Designing a minibinder against an OmpA-like domain

The starting design is an 89-residue helical minibinder that lays its first two helices against an OmpA-like domain-containing protein. All structures and binding changes here are computed, and none has been confirmed by measurement.

Target sequence, possibly one domain of the protein: MSTDGRFRMNLPSEQGVTEANKAFLAKRVVHFDYDSSDLSNDDYQTLQAHAQFLIANANSKVALTGHTDERGTREYNMALGERRAKAVESYLITNGVKANQLEAVSYGKEMPINAGHDEAAWKENRRVEINYEAVPPLLK

Starting design: MSEELEEFIESLAELAAFAYKRLKDNELKAIFHIDNFLKKNKIGSKLEQEEREEIVEEVKEAYERGSSLSREELKERFRKRYIELFERR

A model of the two together, with the target as the first chain:
Amino acid sequence: MSTDGRFRMNLPSEQGVTEANKAFLAKRVVHFDYDSSDLSNDDYQTLQAHAQFLIANANSKVALTGHTDERGTREYNMALGERRAKAVESYLITNGVKANQLEAVSYGKEMPINAGHDEAAWKENRRVEINYEAVPPLLK
Amino acid sequence: MSEELEEFIESLAELAAFAYKRLKDNELKAIFHIDNFLKKNKIGSKLEQEEREEIVEEVKEAYERGSSLSREELKERFRKRYIELFERR
């Protein structure tokens, strides 16, 4: 039995971290256009880097949280946020990540990162966050 | 009731309704989802740990009842609970 105890489950790992993917692993968010759950080319590079890391680290866990801007009903946005989080989850699974390493949930418009009422704020809020709950990438 | 408080109650009710509909097979995930919101919300983060736990227990009770409560009933429950917590200060 390891004497390092329960804290080893959260220790960062450099397994699967390369010079080529470090910059993408540092990105913990992907963004969306209005009323869309489509991913951009930069988003695919970010997600591919996280997929490589998650595959290399079977004990790493991620919560994918979906978010929207303020326009529309709360219920509509809960559904949209969930679709966004599920789209990211599906991409990661298709690229070889195990389902038990991922949890997709929605916050709809209920957790804005920018409370403003203009396009600049809305662009920031239309997102899926990649939240490592165990074993995050070690980035130096 | 202030706009900020009403928004907090609206958000909490929406997240509780979501938890029942979409997280019904995983109570711990539902609890974590609500607790994370409380810790990061402008109003929720000002609550004491014990007070946040009381709100989480209200969500848990609604969860166990199988989500027969309407959105308005959830709002009334959370509004009442928050007022009770505030009055104890």

Binder helix 1 runs past the target's helical R74, M78 and E82 and its loop residues Y107 and E110. Binder helix 2 lies along the target's strand from E103 to S106, reaching loop residues Y107 and M111. Each trial makes substitutions in the running best, initially this design, and is compared with it.

What does E7Q+K29Y do in trial 1? Prediction: Binding is diminished, and the starting design stays. In helix 1, Q7 trades a salt bridge with target R74 for a hydrogen bond, and binder E10 loses its bridge there too. In helix 2, Y29 adds target V105 to its E103 contact. Weaker charge pairing may contribute, but neither substitution is isolated.

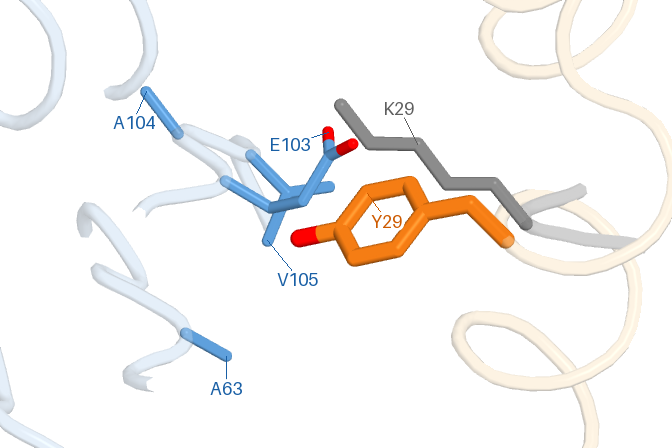
K29Y near target E103, A104 and V105, with the old side chain gray, the new one orange and the target's residues blue. These views use one predicted model apiece and draw its polar contacts as dashes; only those that persist from model to model count as bonds in the text.

How does F37V, in helix 2, fare in trial 2? Prediction: The variant is far less likely to bind, by the model, and is dropped. F37 rests against target M111, whereas the valine variant cannot be placed reliably. A short, branched side chain probably cannot replace the ring's broad nonpolar contact with methionine.

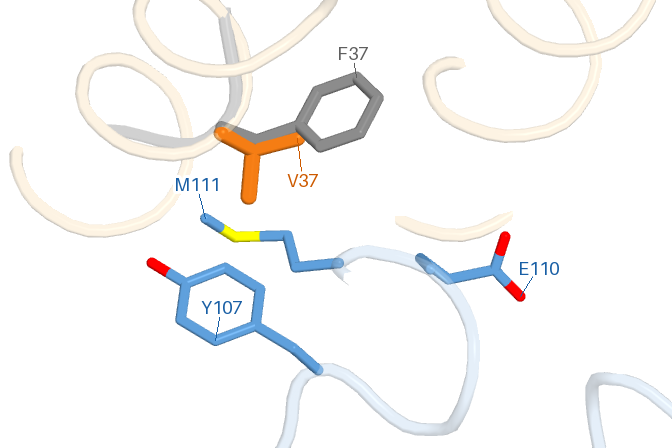
F37V, laid onto the earlier design's pose, near target Y107, E110 and M111.

What follows from L23Y+F32R in trial 3? Prediction: The pair is predicted to boost binding and becomes the running best. In helix 1, L23 only grazes target V105, while the larger Y23 settles against it. In helix 2, F32 hardly reaches target E133, while R32 forms a salt bridge with target E103. Binder K29 also gains a hydrogen bond to the target's A104 backbone. Either substitution could account for the gain.

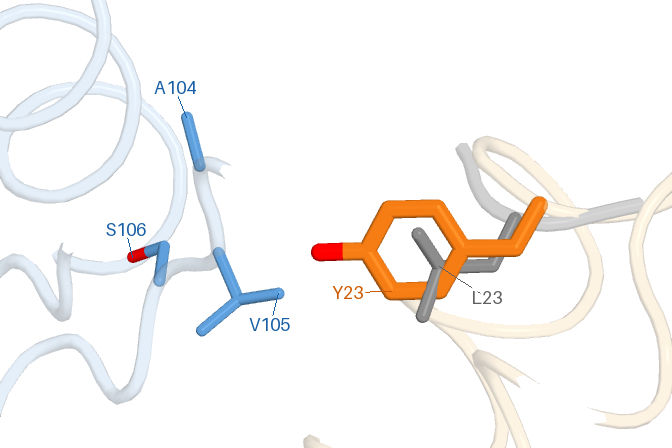
L23Y beside target A104, V105 and S106.

Trial 4 tries E14D+Y23F. What happens? Prediction: Affinity is computed to be lower, so both are discarded. In helix 1, E14 lies against target R74, M78 and E110. The shorter D14 keeps only R74 and puts its negative charge near E110, which may be unfavorable. F23 still touches target V105, but binder K29 replaces R32 as the salt-bridge partner of target E103. The blame cannot be divided.

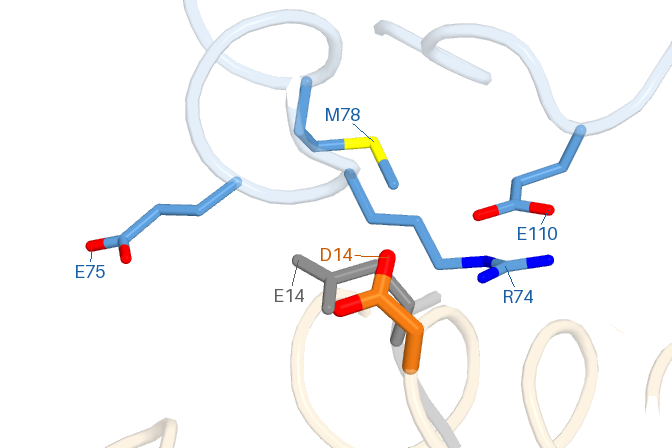
E14D among target R74, E75, M78 and E110.

What about R22N+F37K in trial 5? Prediction: The pair is predicted to diminish binding sharply and is not kept. Beforehand, R22 in helix 1 pairs with target E82, and F37 touches target E110 and M111. Afterward, no dependable binding arrangement emerges. Losing the ring fits trial 2, though losing the salt bridge could also matter.

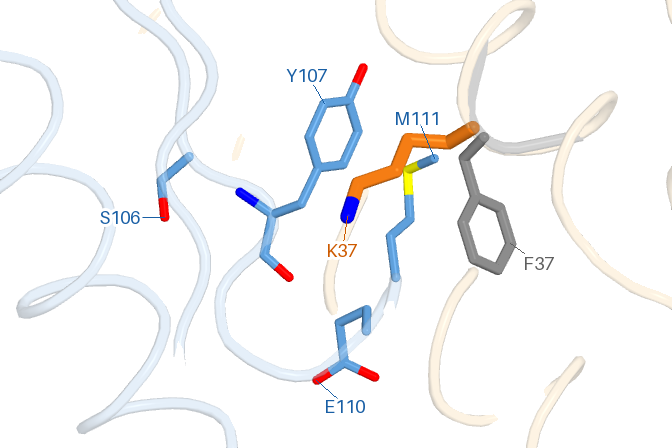
F37K, laid onto the earlier design's pose, near target Y107, E110 and M111.

How does F18Y, in helix 1, do in trial 6? Prediction: Predicted affinity is higher, and Y18 joins the running best. The ring keeps its contacts with target M78 and S106, and now also touches E82 and hydrogen-bonds to both E82 and the S106 backbone. Binder Y23 gains a hydrogen bond to target E103. Tyrosine seems suited to a spot where a nonpolar surface borders polar partners.

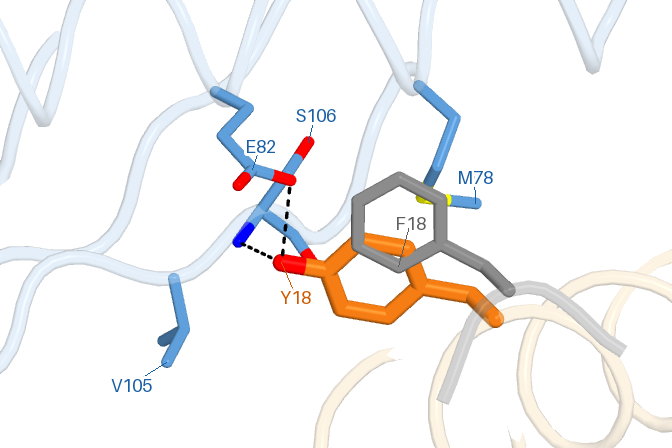
F18Y among target M78, E82, V105 and S106.

What comes of E7R in trial 7? Prediction: Binding is essentially unchanged in the model, so E7 stays. The salt bridge with target R74 gives way to a glancing contact, and binder E10 also loses touch with R74. Since even a charge reversal is tolerated, this bridge appears to contribute little.

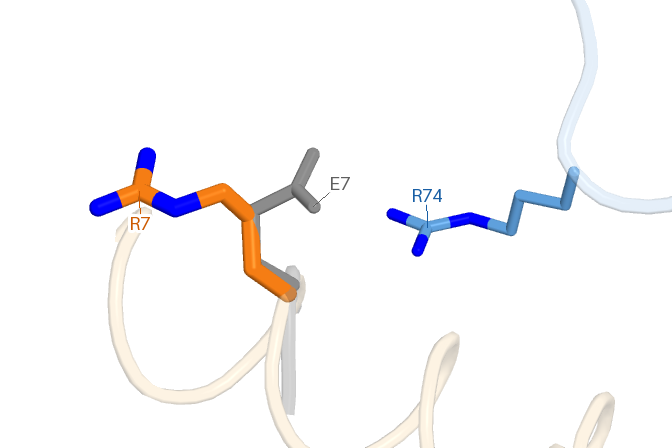
E7R beside target R74.

What is the effect of E14T+L15V in trial 8? Prediction: Predicted affinity is about level, and neither is adopted. T14 keeps the glutamate's contacts with target R74 and M78 and also touches E110. Next along helix 1, V15 retains target Y107 and E110 but loses leucine's reach to M78. A gain might be offsetting a loss.

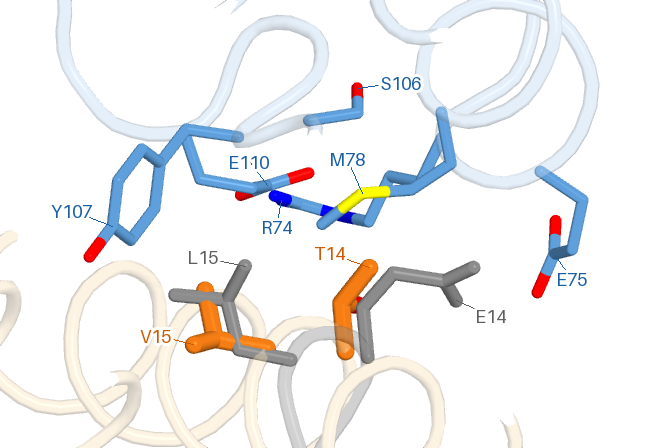
E14T and L15V near target R74, M78, Y107 and E110.

How does L15I+H33I compare in trial 9? Prediction: This variant is less likely to bind, by the model, and is set aside. I15 loses contact with target M78. In helix 2, I33 still touches target V105 and Y107 and keeps its backbone hydrogen bond to Y107, but lacks histidine's side-chain bonds to Y107 and the S106 backbone. Either loss could be responsible.

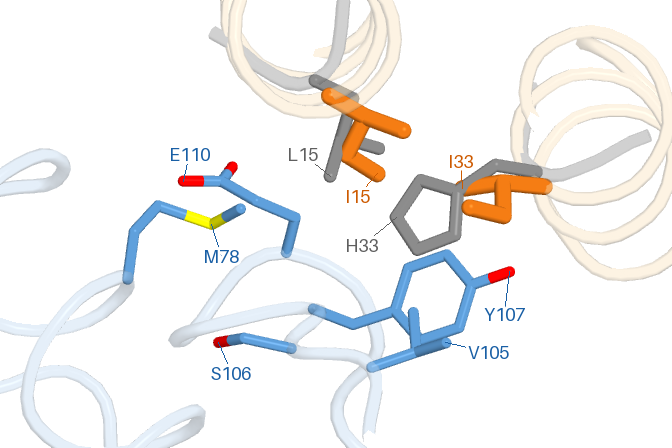
L15I and H33I near target M78, V105, S106 and Y107.

What does Y18V bring in trial 10? Prediction: It is predicted to diminish binding, so Y18 remains. Valine touches only target M78, giving up the contacts and hydrogen bonds with E82 and S106. Together with trial 6, this suggests that the position benefits from both reach and a polar tip.

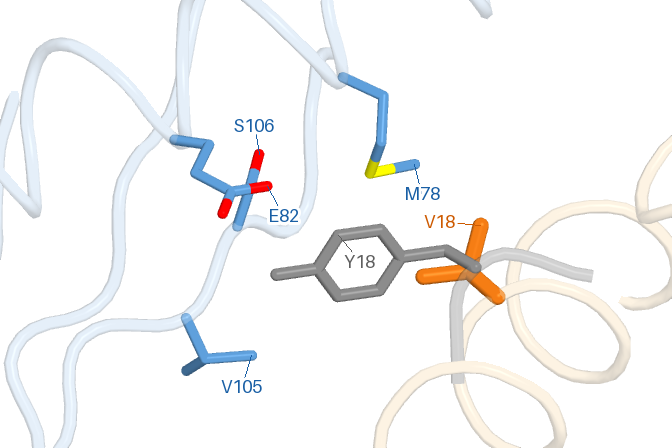
Y18V among target M78, E82, V105 and S106.

Trial 11 makes S11N in helix 1. With what result? Prediction: Predicted affinity is much lower, and serine stays. S11 hydrogen-bonds to target R74 and E110. N11 keeps the R74 bond and still touches E110, but no longer bonds to it. A small hydroxyl may fit between these charges better than an amide, although the visible change is modest for so large a drop.

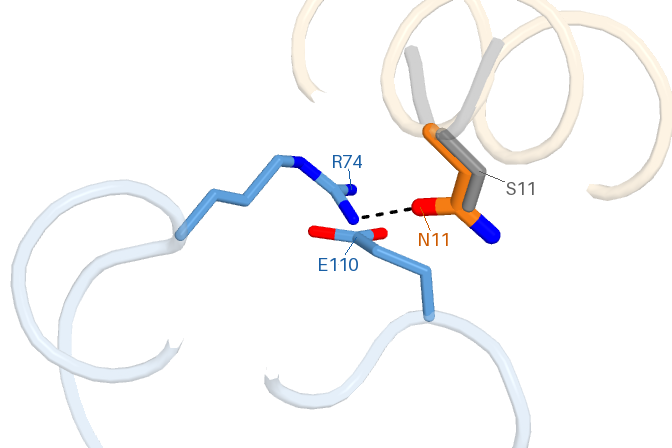
S11N with target R74 and E110.

How does L15Y turn out in trial 12? Prediction: By the model, the variant is much less likely to bind, and it is rejected. Y15 touches target M78 and Y107 but loses E110. Binder E10, E14 and Y23 also lose contacts, with target R74, M78 and E103 respectively. Despite some new contacts on helix 2, the bulky ring seems to unsettle helix 1.

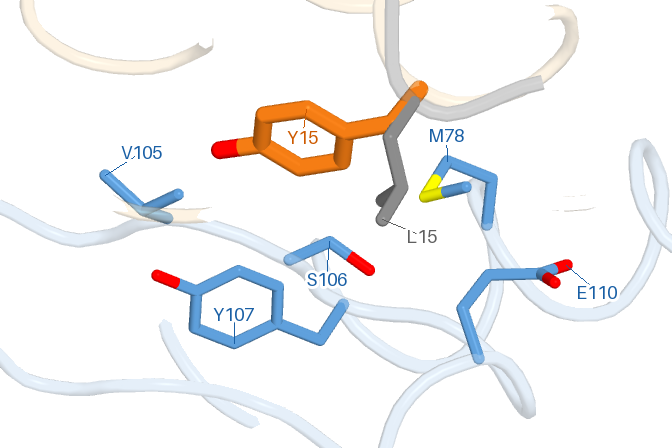
L15Y among target M78, Y107 and E110.

What happens with H33S+N36F in trial 13? Prediction: Together they are predicted to boost binding, and both enter the running best. S33 keeps only the backbone hydrogen bond to target Y107. One turn along helix 2, N36 merely brushes target Y107 and M111, whereas F36 nestles against both and reaches strand residues T65 and N131. Covering this partly nonpolar patch plausibly outweighs the losses, which include binder Y18's bond to the target's S106 backbone, but neither substitution is tested alone.

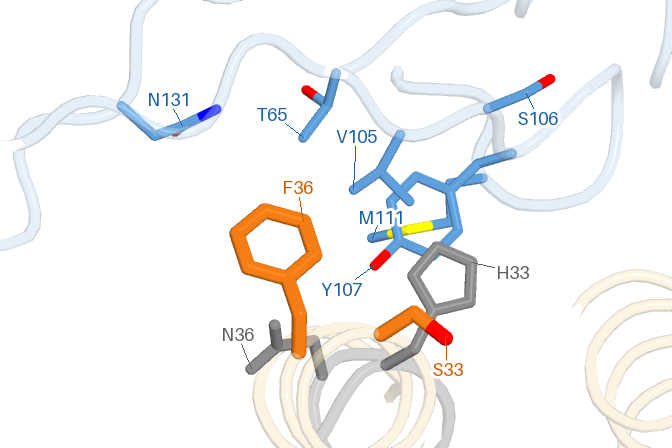
H33S and N36F near target T65, Y107, M111 and N131.

What does L15V+N41Q do in trial 14? Prediction: Predicted affinity is lower, and the running best stands. V15 again falls short of target M78 while keeping Y107 and E110. Binder position 41, in a loop, has no lasting target contact as either residue, which makes the valine the likelier cause.

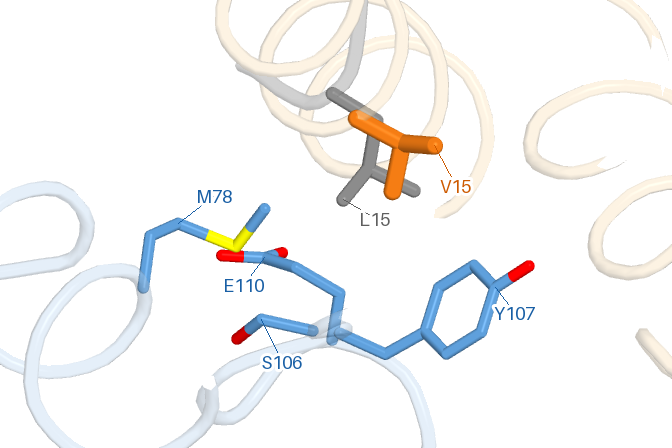
L15V near target M78, Y107 and E110.

How does E14D+L15V fare in trial 15? Prediction: The pair is predicted to diminish binding and is not carried forward. Both positions lose target M78. D14 gains a salt bridge with target R74 but also sits near the like-charged E110. In trial 8, on an earlier design, T14 kept M78 covered and valine was tolerated, so covering that methionine may matter more than adding a bridge.

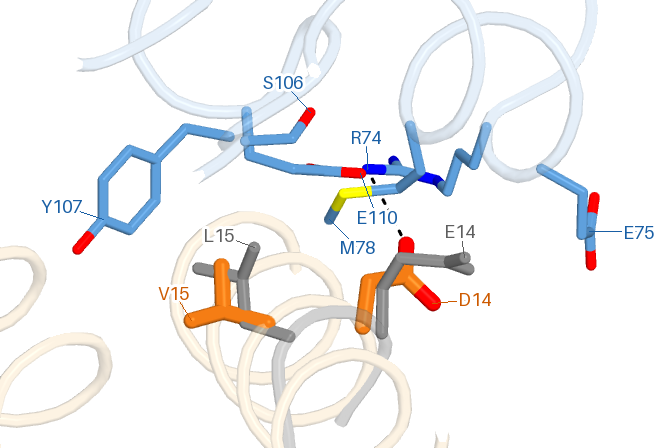
E14D and L15V near target R74, M78, Y107 and E110.

What follows from S33D+F37Q in trial 16? Prediction: Computed affinity is far lower, and both are dropped. S33's backbone bond to target Y107 and F37's contact with target M111 give way to a complex that cannot be modelled with confidence. Every replacement of F37 has ended this way, though a new charge at position 33 may add to the damage.

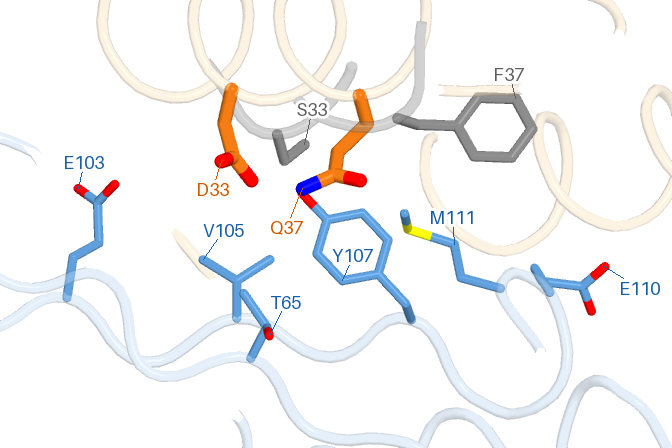
S33D and F37Q, laid onto the earlier design's pose, near target E103, V105, Y107 and M111.

What about E10Q, in helix 1, in trial 17? Prediction: No real change in binding is expected, and E10 is retained. Glutamine leans on target R74 just as glutamate does. E10 has no salt bridge in the running best, so its charge seems dispensable.

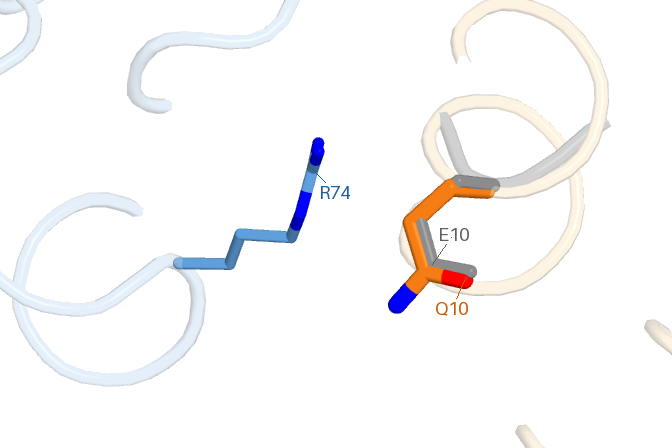
E10Q beside target R74.

What comes of R71K+K75Q, in binder helix 4, in trial 18? Prediction: The variant is about as likely to bind, by the model, and is not adopted. K71 preserves arginine's contact with target E75. Q75 removes a positive charge near target R74 and makes no lasting contact itself. That apparent repulsion probably costs little.

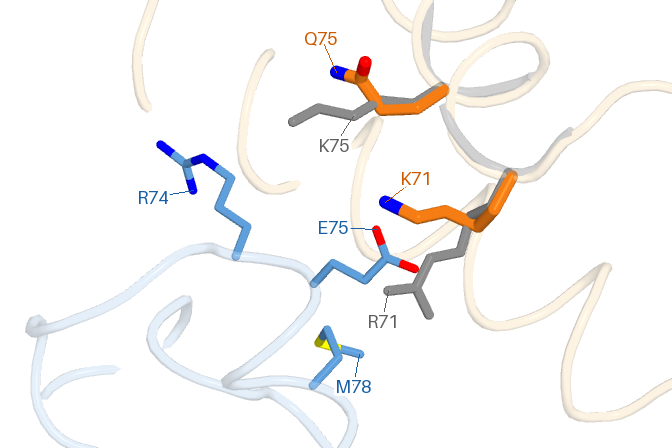
R71K and K75Q near target R74, E75 and M78.

What does N41Q do in trial 19? Prediction: Predicted affinity holds steady, so the running best is unchanged. N41 has no lasting contact, and Q41 only skims target E110 and M111. This points to L15V as the source of the loss in trial 14.

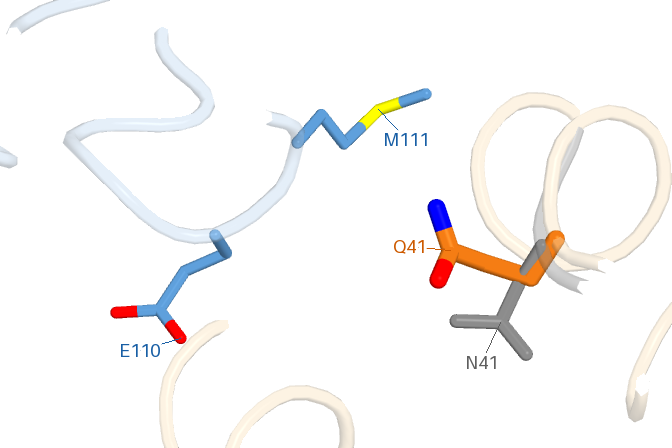
N41Q near target E110 and M111.

The overall best is the design from trial 13, carrying F18Y+L23Y+F32R+H33S+N36F. Its predicted affinity is far higher than the starting design's, and its interface is modelled with confidence.

Final design: MSEELEEFIESLAELAAYAYKRYKDNELKAIRSIDFFLKKNKIGSKLEQEEREEIVEEVKEAYERGSSLSREELKERFRKRYIELFERR

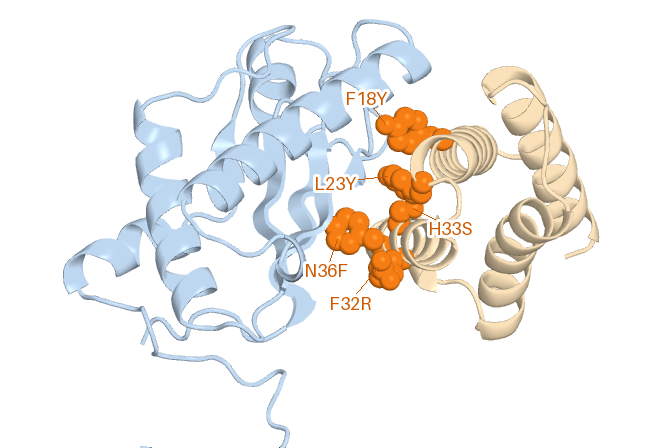
The whole final complex, with the target pale blue, the binder pale orange and the side chains that differ from the start as orange spheres.

What does this target want from a binder? On helix 1, the predictions favor a small hydroxyl at position 11 for target E110, leucine at 15 to span target M78, Y107 and E110, and tyrosine at 18 to cover target M78 and bond to E82. Position 14 seems best filled by a side chain that also touches target M78.

On helix 2, they favor phenylalanine at 37 against target M111. They also favor two pairs whose members were not separated: Y23 on helix 1 with R32, meeting target V105 and E103, and S33 with F36, covering the area around target Y107.

The predictions argue against replacing F37, putting asparagine at 11, shrinking Y18, or making L15 smaller or bulkier. Aspartate at 14 is also suspect, though it is tried only in pairs. The substitutions at binder positions 10, 41, 71 and 75, and the charge reversal at 7, make little predicted difference.